Mutating a nanobody against a MerR family regulator

The target is a MerR family transcriptional regulator from Desulfovibrionaceae, possibly a single domain of it.

Target sequence: MTPDITSARNLPSRSKLYSRRQLLEITGVGEVRLTEILELGWIDPIMAGNDEPLFLVRDVYRIGKLQRIATDFDVCLTGASIIVDLLDRIETLEKRVEELRRLL

Starting nanobody, numbered sequentially along the chain: QVQLQESGGGLVQAGGSLRLSCAASGRISDSYALGWFRQAPGKEREFVAAILLLFNATNYADSVKGRFTISRDNAKNTVYLQMNSLKPEDTAVYYCAAEDYNADDYDAEYWGQGTQVTVSS

This is the structural model for those sequences.
Amino acid sequence: MTPDITSARNLPSRSKLYSRRQLLEITGVGEVRLTEILELGWIDPIMAGNDEPLFLVRDVYRIGKLQRIATDFDVCLTGASIIVDLLDRIETLEKRVEELRRLL
Amino acid sequence: QVQLQESGGGLVQAGGSLRLSCAASGRISDSYALGWFRQAPGKEREFVAAILLLFNATNYADSVKGRFTISRDNAKNTVYLQMNSLKPEDTAVYYCAAEDYNADDYDAEYWGQGTQVTVSS
Repeated sequence: MTPDITSARNLPSRSKLYSRRQLLEITGVGEVRLTEILELGWIDPIMAGNDEPLFLVRDVYRIGKLQRIATDFDVCLTGASIIVDLLDRIETLEKRVEELRRLL
Repeated sequence: QVQLQESGGGLVQAGGSLRLSCAASGRISDSYALGWFRQAPGKEREFVAAILLLFNATNYADSVKGRFTISRDNAKNTVYLQMNSLKPEDTAVYYCAAEDYNADDYDAEYWGQGTQVTVSS
């Protein structure tokens, strides 16, 4: 549940922030697993004034992808994080290749 | 590059139902969210419903909860909006929208051309 920003009920903007509870609900990861993921230093949450972590929508998606890969391939979290970043990069590069092909 | 095409709009009496479709061409990955927005004459565009593809997680505007259902056909690049118990205030142009949340891709927001829904009393 997104607290008190009903006027911002758009597709989540890239600046939308999710609480720890919202992240756990959306991704399905457990409390212990989230702690392990954060210990990687791979996600850099935004710290609220009361030191609660807040997460960008991109981090919610990255955590979701990591959980799927770690589960599907039975790899460690460090390996899963590298794979997520490489797959995102591949997707971006494929888009750029397609754009360049249209200019030829 | 993603192109979105809405269909299924039309004229319907209050209490009736319509099903809108949004067909996406181009590459849609689980990094996307797709959703529906609407704009009535003289009003600002407002959010209706969204689905976050990676999570199959849905969200609805309060004004449509319980009446509208967003769904996805995994075999097709198509998202649906089932609109039941339609009211005259649902009259609007309905737009499909997509956003790519890939952390490596900065500015990927896409909109369809819109489809008119008119609910008569």

All structures here were computed, and every verdict on binding is a prediction from a modeled interface, not a measurement.

The first variant was R27F/A33S, both in the binder's CDR1 loop. Arg27 had formed a salt bridge with the target's Glu94, and Ala33 had grazed the target's Leu11 and Tyr61. The variant ranked about level with the starting design and was not kept. Phe27 found no stable partner, while Ser33 only brushed the target's Val57 and Tyr61. The binder shifted, trading polar CDR1 contacts for packing elsewhere, which may have evened things out.

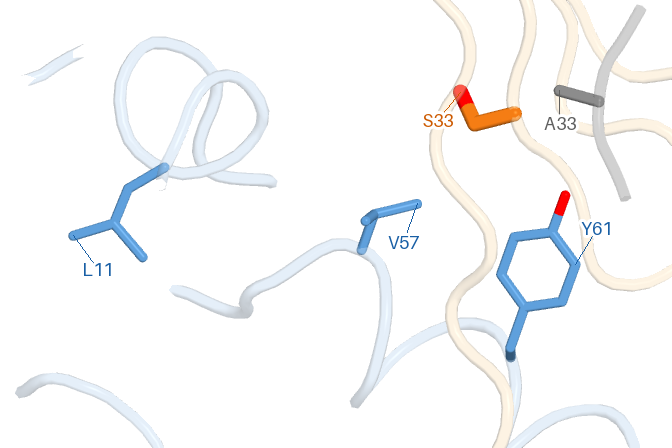
A33S near the target's Leu11, Val57 and Tyr61, with the old side chain in gray, the new one in orange and target residues in blue. Throughout, dashed lines are the polar contacts of just the one model drawn; the text follows the consensus of the predictions, so the two can differ.

A33Y put a large aromatic ring in place of that same lightly touching alanine. It scored below the starting design. Tyr33 packed against the target's Ser13 and Val57, but the binder moved and lost its CDR1 links to the target's Lys65, Arg68 and Glu94. The new packing apparently did not repay the displacement.

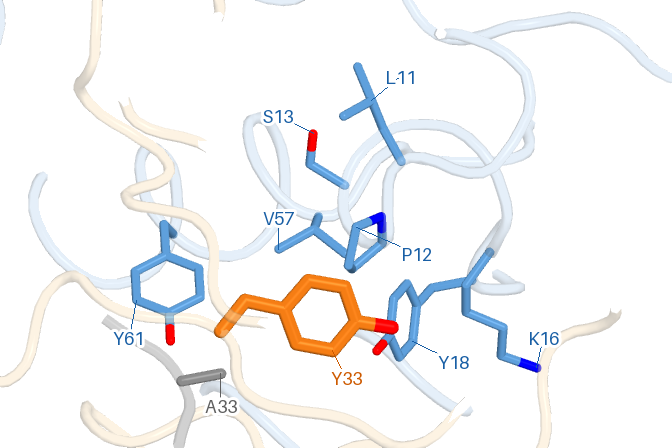
A33Y with the target's Ser13, Val57, Tyr61 and nearby residues.

Y101S/D104Y changed CDR3. Tyr101 had hydrogen-bonded to the backbone of the target's Pro12 and packed against Pro12, Val57 and Tyr61, while Asp104 had rested on the target's Thr92. The pair ranked better and became the best design so far. Ser101 retained the contact with Tyr61, and Tyr104 lay across the target's Asp88, Arg89 and Thr92. The binder resettled, giving up polar CDR1 contacts while Leu52 in its CDR2 reached the target's Ile26. Less bulk at 101 may have allowed a closer fit, though this variant could not separate the two mutations.

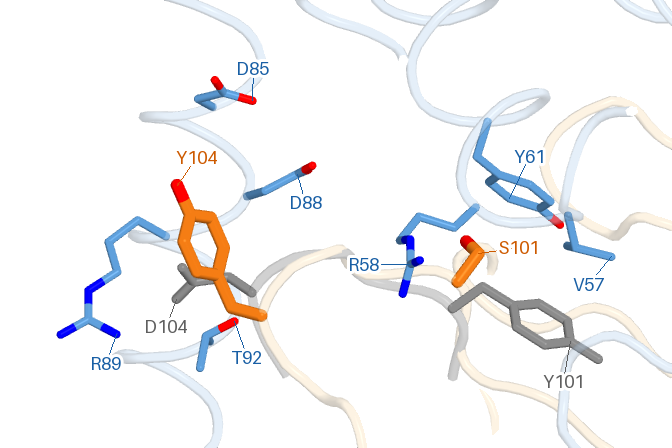
Y101S/D104Y with the target's Val57, Tyr61, Asp88, Arg89 and Thr92.

In F55R/Y106F, the CDR2 residue Phe55 had been lying against the target's Ile26, Val60, Tyr61 and Gly64, and Tyr106 in CDR3 against the target's Arg58. The combination was predicted to be very harmful, and no reliable binding arrangement emerged. Putting a charge on a largely nonpolar helical patch was a plausible cause, but the hydroxyl lost at 106 could also have mattered.

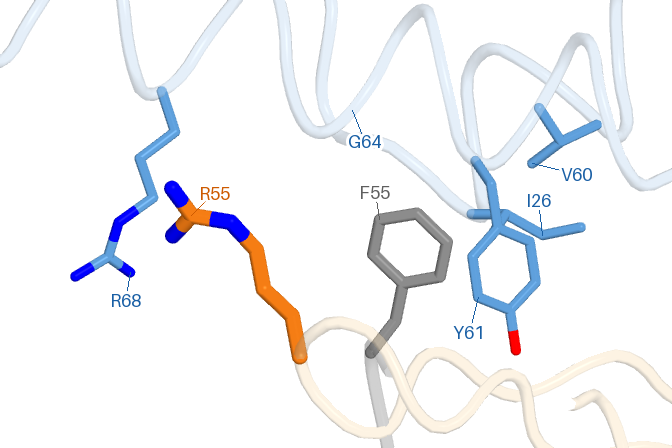
F55R with the target's Ile26, Val60, Tyr61, Gly64 and Arg68.

Next came S31F/D100E. Ser31 in CDR1 had sat just within reach of the target's Tyr61, Glu91 and Lys95, and Asp100 in CDR3 had formed a salt bridge with Lys95. This variant scored far below the best design so far. Phe31 packed on the target's Lys65. Glu100 preserved the bridge but brought its negative charge near the target's Glu91, so repulsion, a bulky ring in a polar spot, or both may have been responsible.

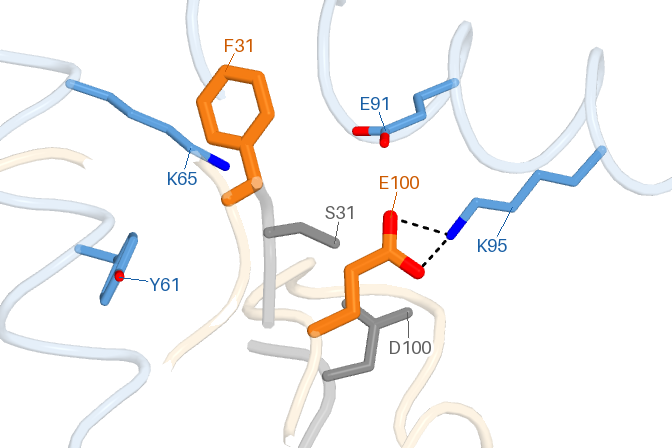
S31F/D100E with the target's Tyr61, Lys65, Glu91 and Lys95.

E109W replaced a CDR3 glutamate that had touched the target's Pro12 and Ser13 and hydrogen-bonded to the Ser13 backbone. It was predicted to be harmless but no real gain, and was left behind. Trp109 leaned on the target's Ser15, and as the binder shifted, some contacts formed and others broke. This loop of the target seemed tolerant of quite different partners.

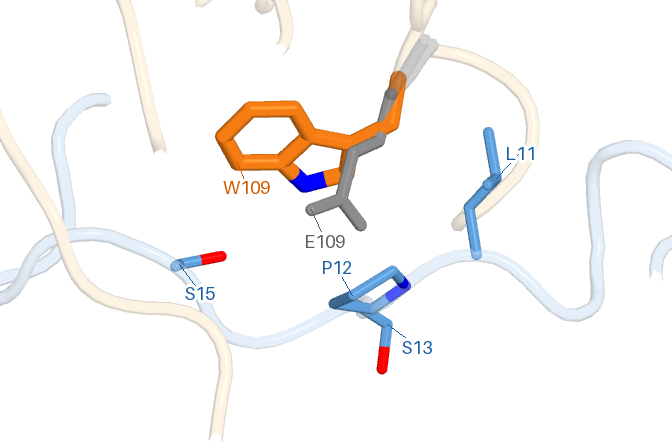
E109W with the target's Leu11, Pro12, Ser13 and Ser15.

L52P/N102V altered both CDR2 and CDR3. Leu52 had packed on the target's Ile26 and Tyr61, while Asn102 had hydrogen-bonded to the target's Glu91, Thr92 and the backbone of Asp88. The result ranked far worse. The binder docked differently, with Pro52 on the target's Thr6 and Val102 on its Arg58 and Tyr61. Proline restricts the backbone and may have distorted CDR2, although valine's share was unknown.

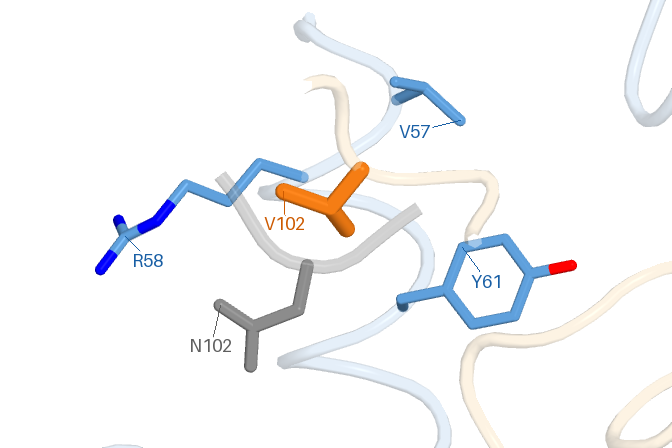
N102V with the target's Val57, Arg58 and Tyr61, the old binder overlaid on the new pose.

D100L/Y104R removed the binder's acidic partner for the target's Lys95, along with the ring covering the target's Asp88, Arg89 and Thr92. It scored below the best design so far. Leu100 only skimmed Glu91 and Lys95 on the target, and Arg104 made no lasting contact. Losing either the salt bridge or the ring's packing could have explained the drop.

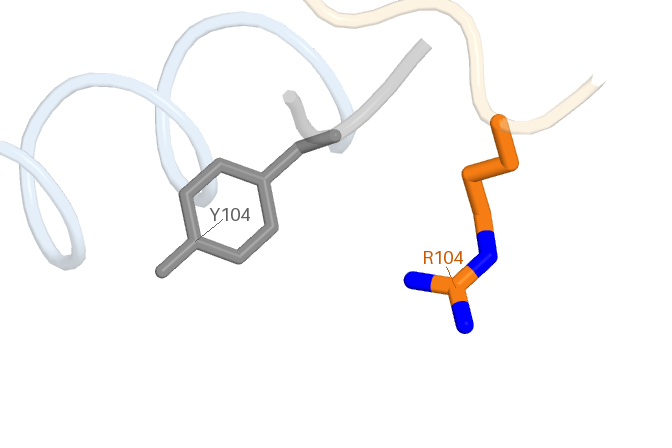
Y104R, with the old binder overlaid on the new pose and no target residue near enough to draw.

S31W/Y106F revisited the serine near the target's Tyr61, Glu91 and Lys95, and the tyrosine on the target's Arg58. The pair was predicted to be strongly harmful. Trp31 reached the target's Lys65, the binder's Leu54 lost its hold on that lysine, and Phe106 had no consistent contact. Crowding at 31 was a reasonable suspicion, but both variants containing Y106F had also fared badly.

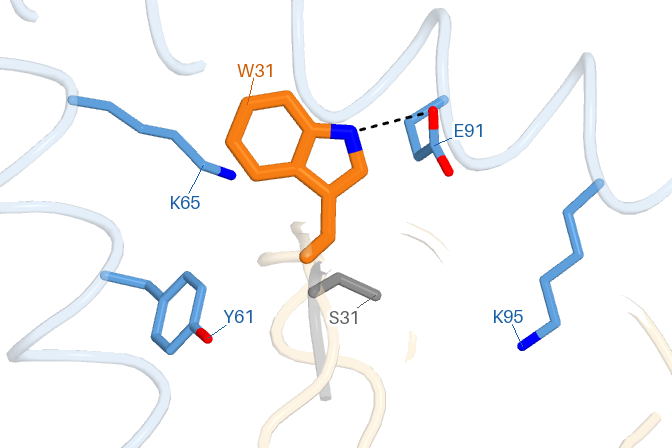
S31W with the target's Tyr61, Lys65, Glu91 and Lys95.

F55Y added just a hydroxyl to the ring lying on the target's Ile26, Val60, Tyr61 and Gly64. It ranked worse. Tyr55 gained a hydrogen bond to the Tyr61 backbone but lost Val60, and the binder shifted. Burying a hydroxyl means stripping away its water, and on this nonpolar patch the new bond probably did not cover the cost.

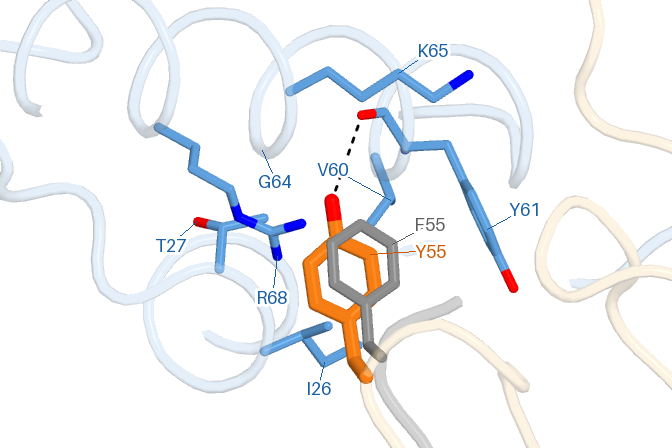
F55Y with the target's Ile26, Val60, Tyr61, Gly64 and their neighbors.

D30E/L52I lengthened a CDR1 aspartate that had scarcely met the target's Tyr61, and rebranched the leucine on the target's Ile26 and Tyr61. The variant scored far below the best design so far, and its placement on the target was too uncertain to interpret. Isoleucine branches next to the backbone and may have fitted poorly at 52, but D30E could not be ruled out.

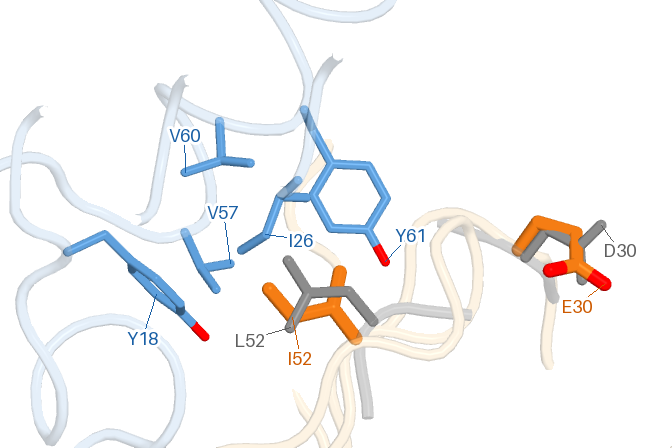
D30E/L52I with the target's Tyr18, Ile26, Val57, Val60 and Tyr61.

L53I/L54D changed neighbors in CDR2. Leu53 had a backbone hydrogen bond with the target's Tyr61, and Leu54 had packed on the target's Tyr61 and Lys65. The prediction was that the pair was harmful. Ile53 kept its bond, while Asp54 gained a salt bridge to the target's Arg68 but let go of Lys65. An exposed salt bridge may have been a poor exchange for that packing, or the branching at 53 may have hurt.

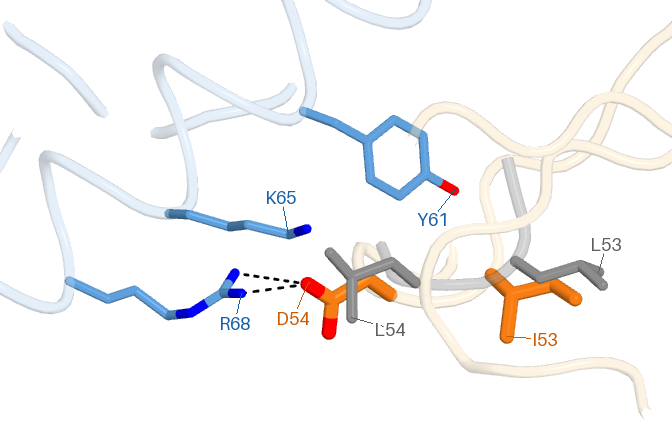
L53I/L54D with the target's Tyr61, Lys65 and Arg68.

S31K/N102K introduced lysines at the serine near the target's Glu91 and Lys95 and at the asparagine bonded to the target's Asp88, Glu91 and Thr92. It ranked much worse. Lys102 formed salt bridges with Asp88 and Glu91 but also approached the target's Lys65, and Lys31 came close to the target's Lys95. On a surface of mixed charge, repulsion probably outweighed attraction.

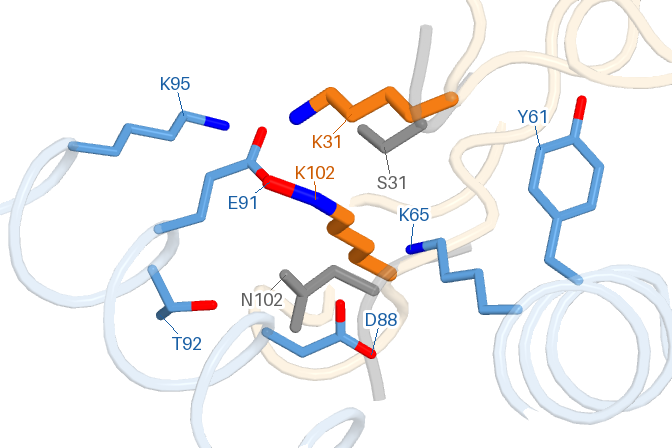
S31K/N102K with the target's Lys65, Asp88, Glu91 and Lys95.

A50G/F55V shrank two CDR2 residues: Ala50, which had brushed the target's Tyr18, and Phe55, on the target's Ile26, Val60, Tyr61 and Gly64. This was predicted to be very harmful, with no dependable model of the complex. Valine was probably too small to cover the patch, and glycine may also have loosened the backbone.

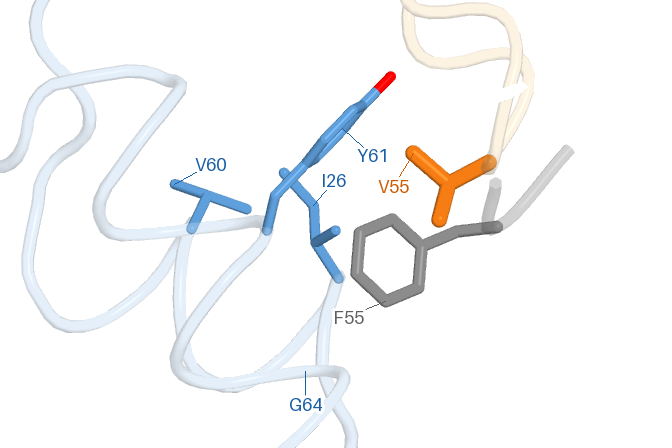
F55V with the target's Ile26, Val60, Tyr61 and Gly64.

F55I alone put an aliphatic side chain in place of the ring on that same patch. It scored far below the best design so far, again without a trustworthy placement. Because nothing else had changed, this suggested that being hydrophobic was not enough and that the site favored phenylalanine's flat shape and reach.

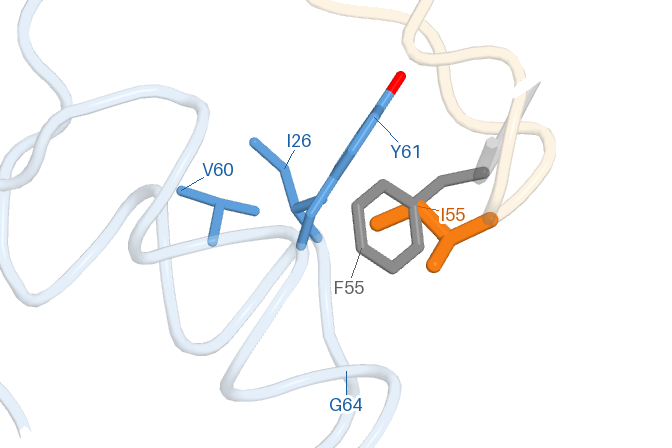
F55I with the target's Ile26, Val60, Tyr61 and Gly64.

N102L exchanged the asparagine bonded to the target's Asp88, Glu91 and Thr92 for a nonpolar residue of similar size. It was predicted to be helpful and was carried forward. Leu102 packed against the target's Asp88, Glu91 and Lys95, and the binder's Ser29 and Ser31 gained hydrogen bonds to Lys95, though its Tyr104 lost some packing. Charged side chains have carbon stems, and leucine may have fitted these well. The earlier valine and lysine differed in shape or charge, and each had come with a second mutation.

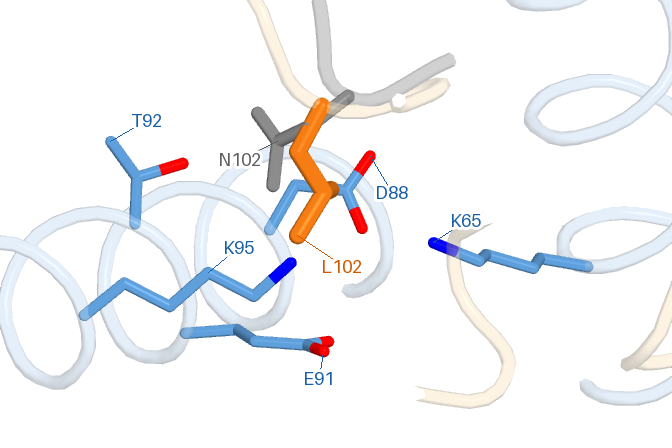
N102L with the target's Asp88, Glu91, Thr92 and Lys95.

S101Y restored the original tyrosine where serine had been touching the target's Tyr61. It ranked far worse than the design carrying Leu102. Tyr101 recovered its old contacts with the target's Pro12, Val57 and Tyr61 and added Arg14, but the whole binder docked differently. The ring gained local contacts yet seemed incompatible with the arrangement the binder had by then adopted.

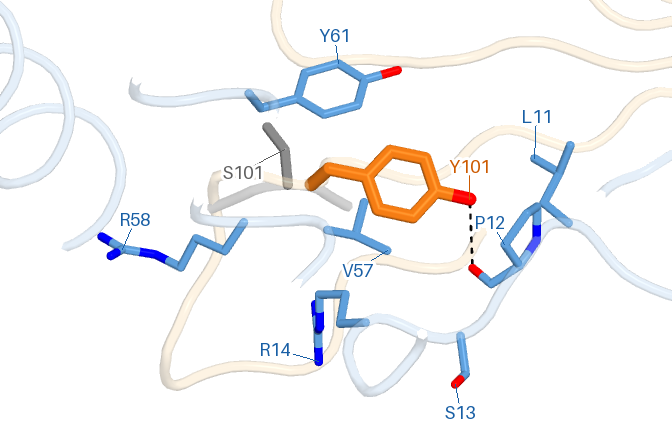
S101Y with the target's Pro12, Arg14, Val57 and Tyr61.

L54Y/N59I returned to CDR2. Leu54 had packed on the target's Tyr61 and Lys65, with a backbone hydrogen bond to Tyr61, while Asn59 had touched and hydrogen-bonded to the target's Tyr18. The variant scored above the best design so far and replaced it. Tyr54 kept leucine's contacts and added a hydrogen bond to the target's Arg68, whereas the earlier aspartate had reached Arg68 at the expense of packing. Ile59 settled on the target's Gln22 and Ile26. Either mutation, or both, could have supplied the gain.

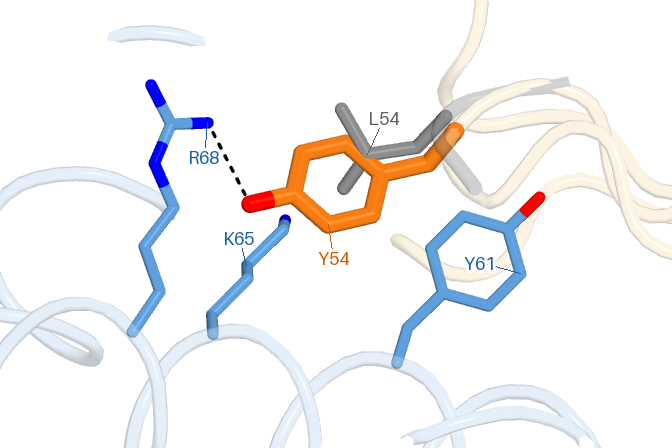
L54Y with the target's Tyr61, Lys65 and Arg68.

The best design overall carried L54Y/N59I/Y101S/N102L/D104Y. It ranked far better than the starting design, and its interface was predicted with confidence.

Final sequence: QVQLQESGGGLVQAGGSLRLSCAASGRISDSYALGWFRQAPGKEREFVAAILLYFNATIYADSVKGRFTISRDNAKNTVYLQMNSLKPEDTAVYYCAAEDSLAYDYDAEYWGQGTQVTVSS

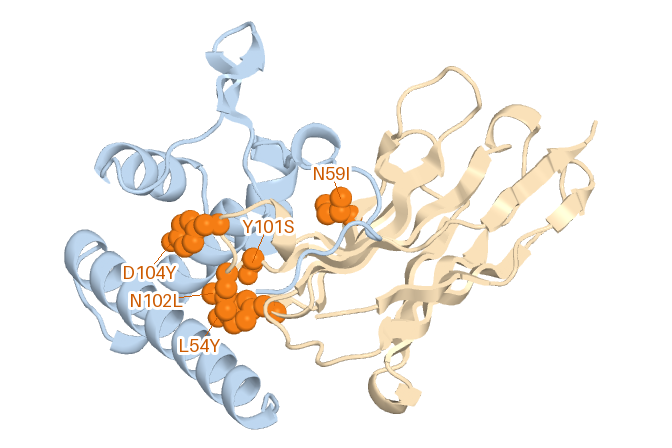
The whole final complex, with the target in pale blue, the binder in pale orange and side chains that differ from the start as orange spheres.

The predictions favored a binder whose CDR2 covered the target's helical surface around Ile26, Val60, Tyr61 and Gly64, with Tyr61 also engaging the backbone of CDR1 and CDR2. The binder's Phe55 was the clearest requirement, since even tyrosine or isoleucine alone ranked worse. Around it, the favored set was leucine at 52, tyrosine at 54 toward the target's Lys65 and Arg68, and isoleucine at 59, though these were tested only in pairs.

In CDR3, the predictions favored a small serine at 101 and leucine at 102, the latter against the target's Asp88 and Glu91. The binder's Ser29, Ser31 and Asp100 provided short polar partners for the target's Lys95. Tyrosine was retained at 104, where it ended up on the target's Arg58, but its own contribution was never isolated. The changes to avoid were replacing Phe55, placing large rings at 33 or 101 and, less certainly, putting bulk at 31 or lysines among the target's mixed charges.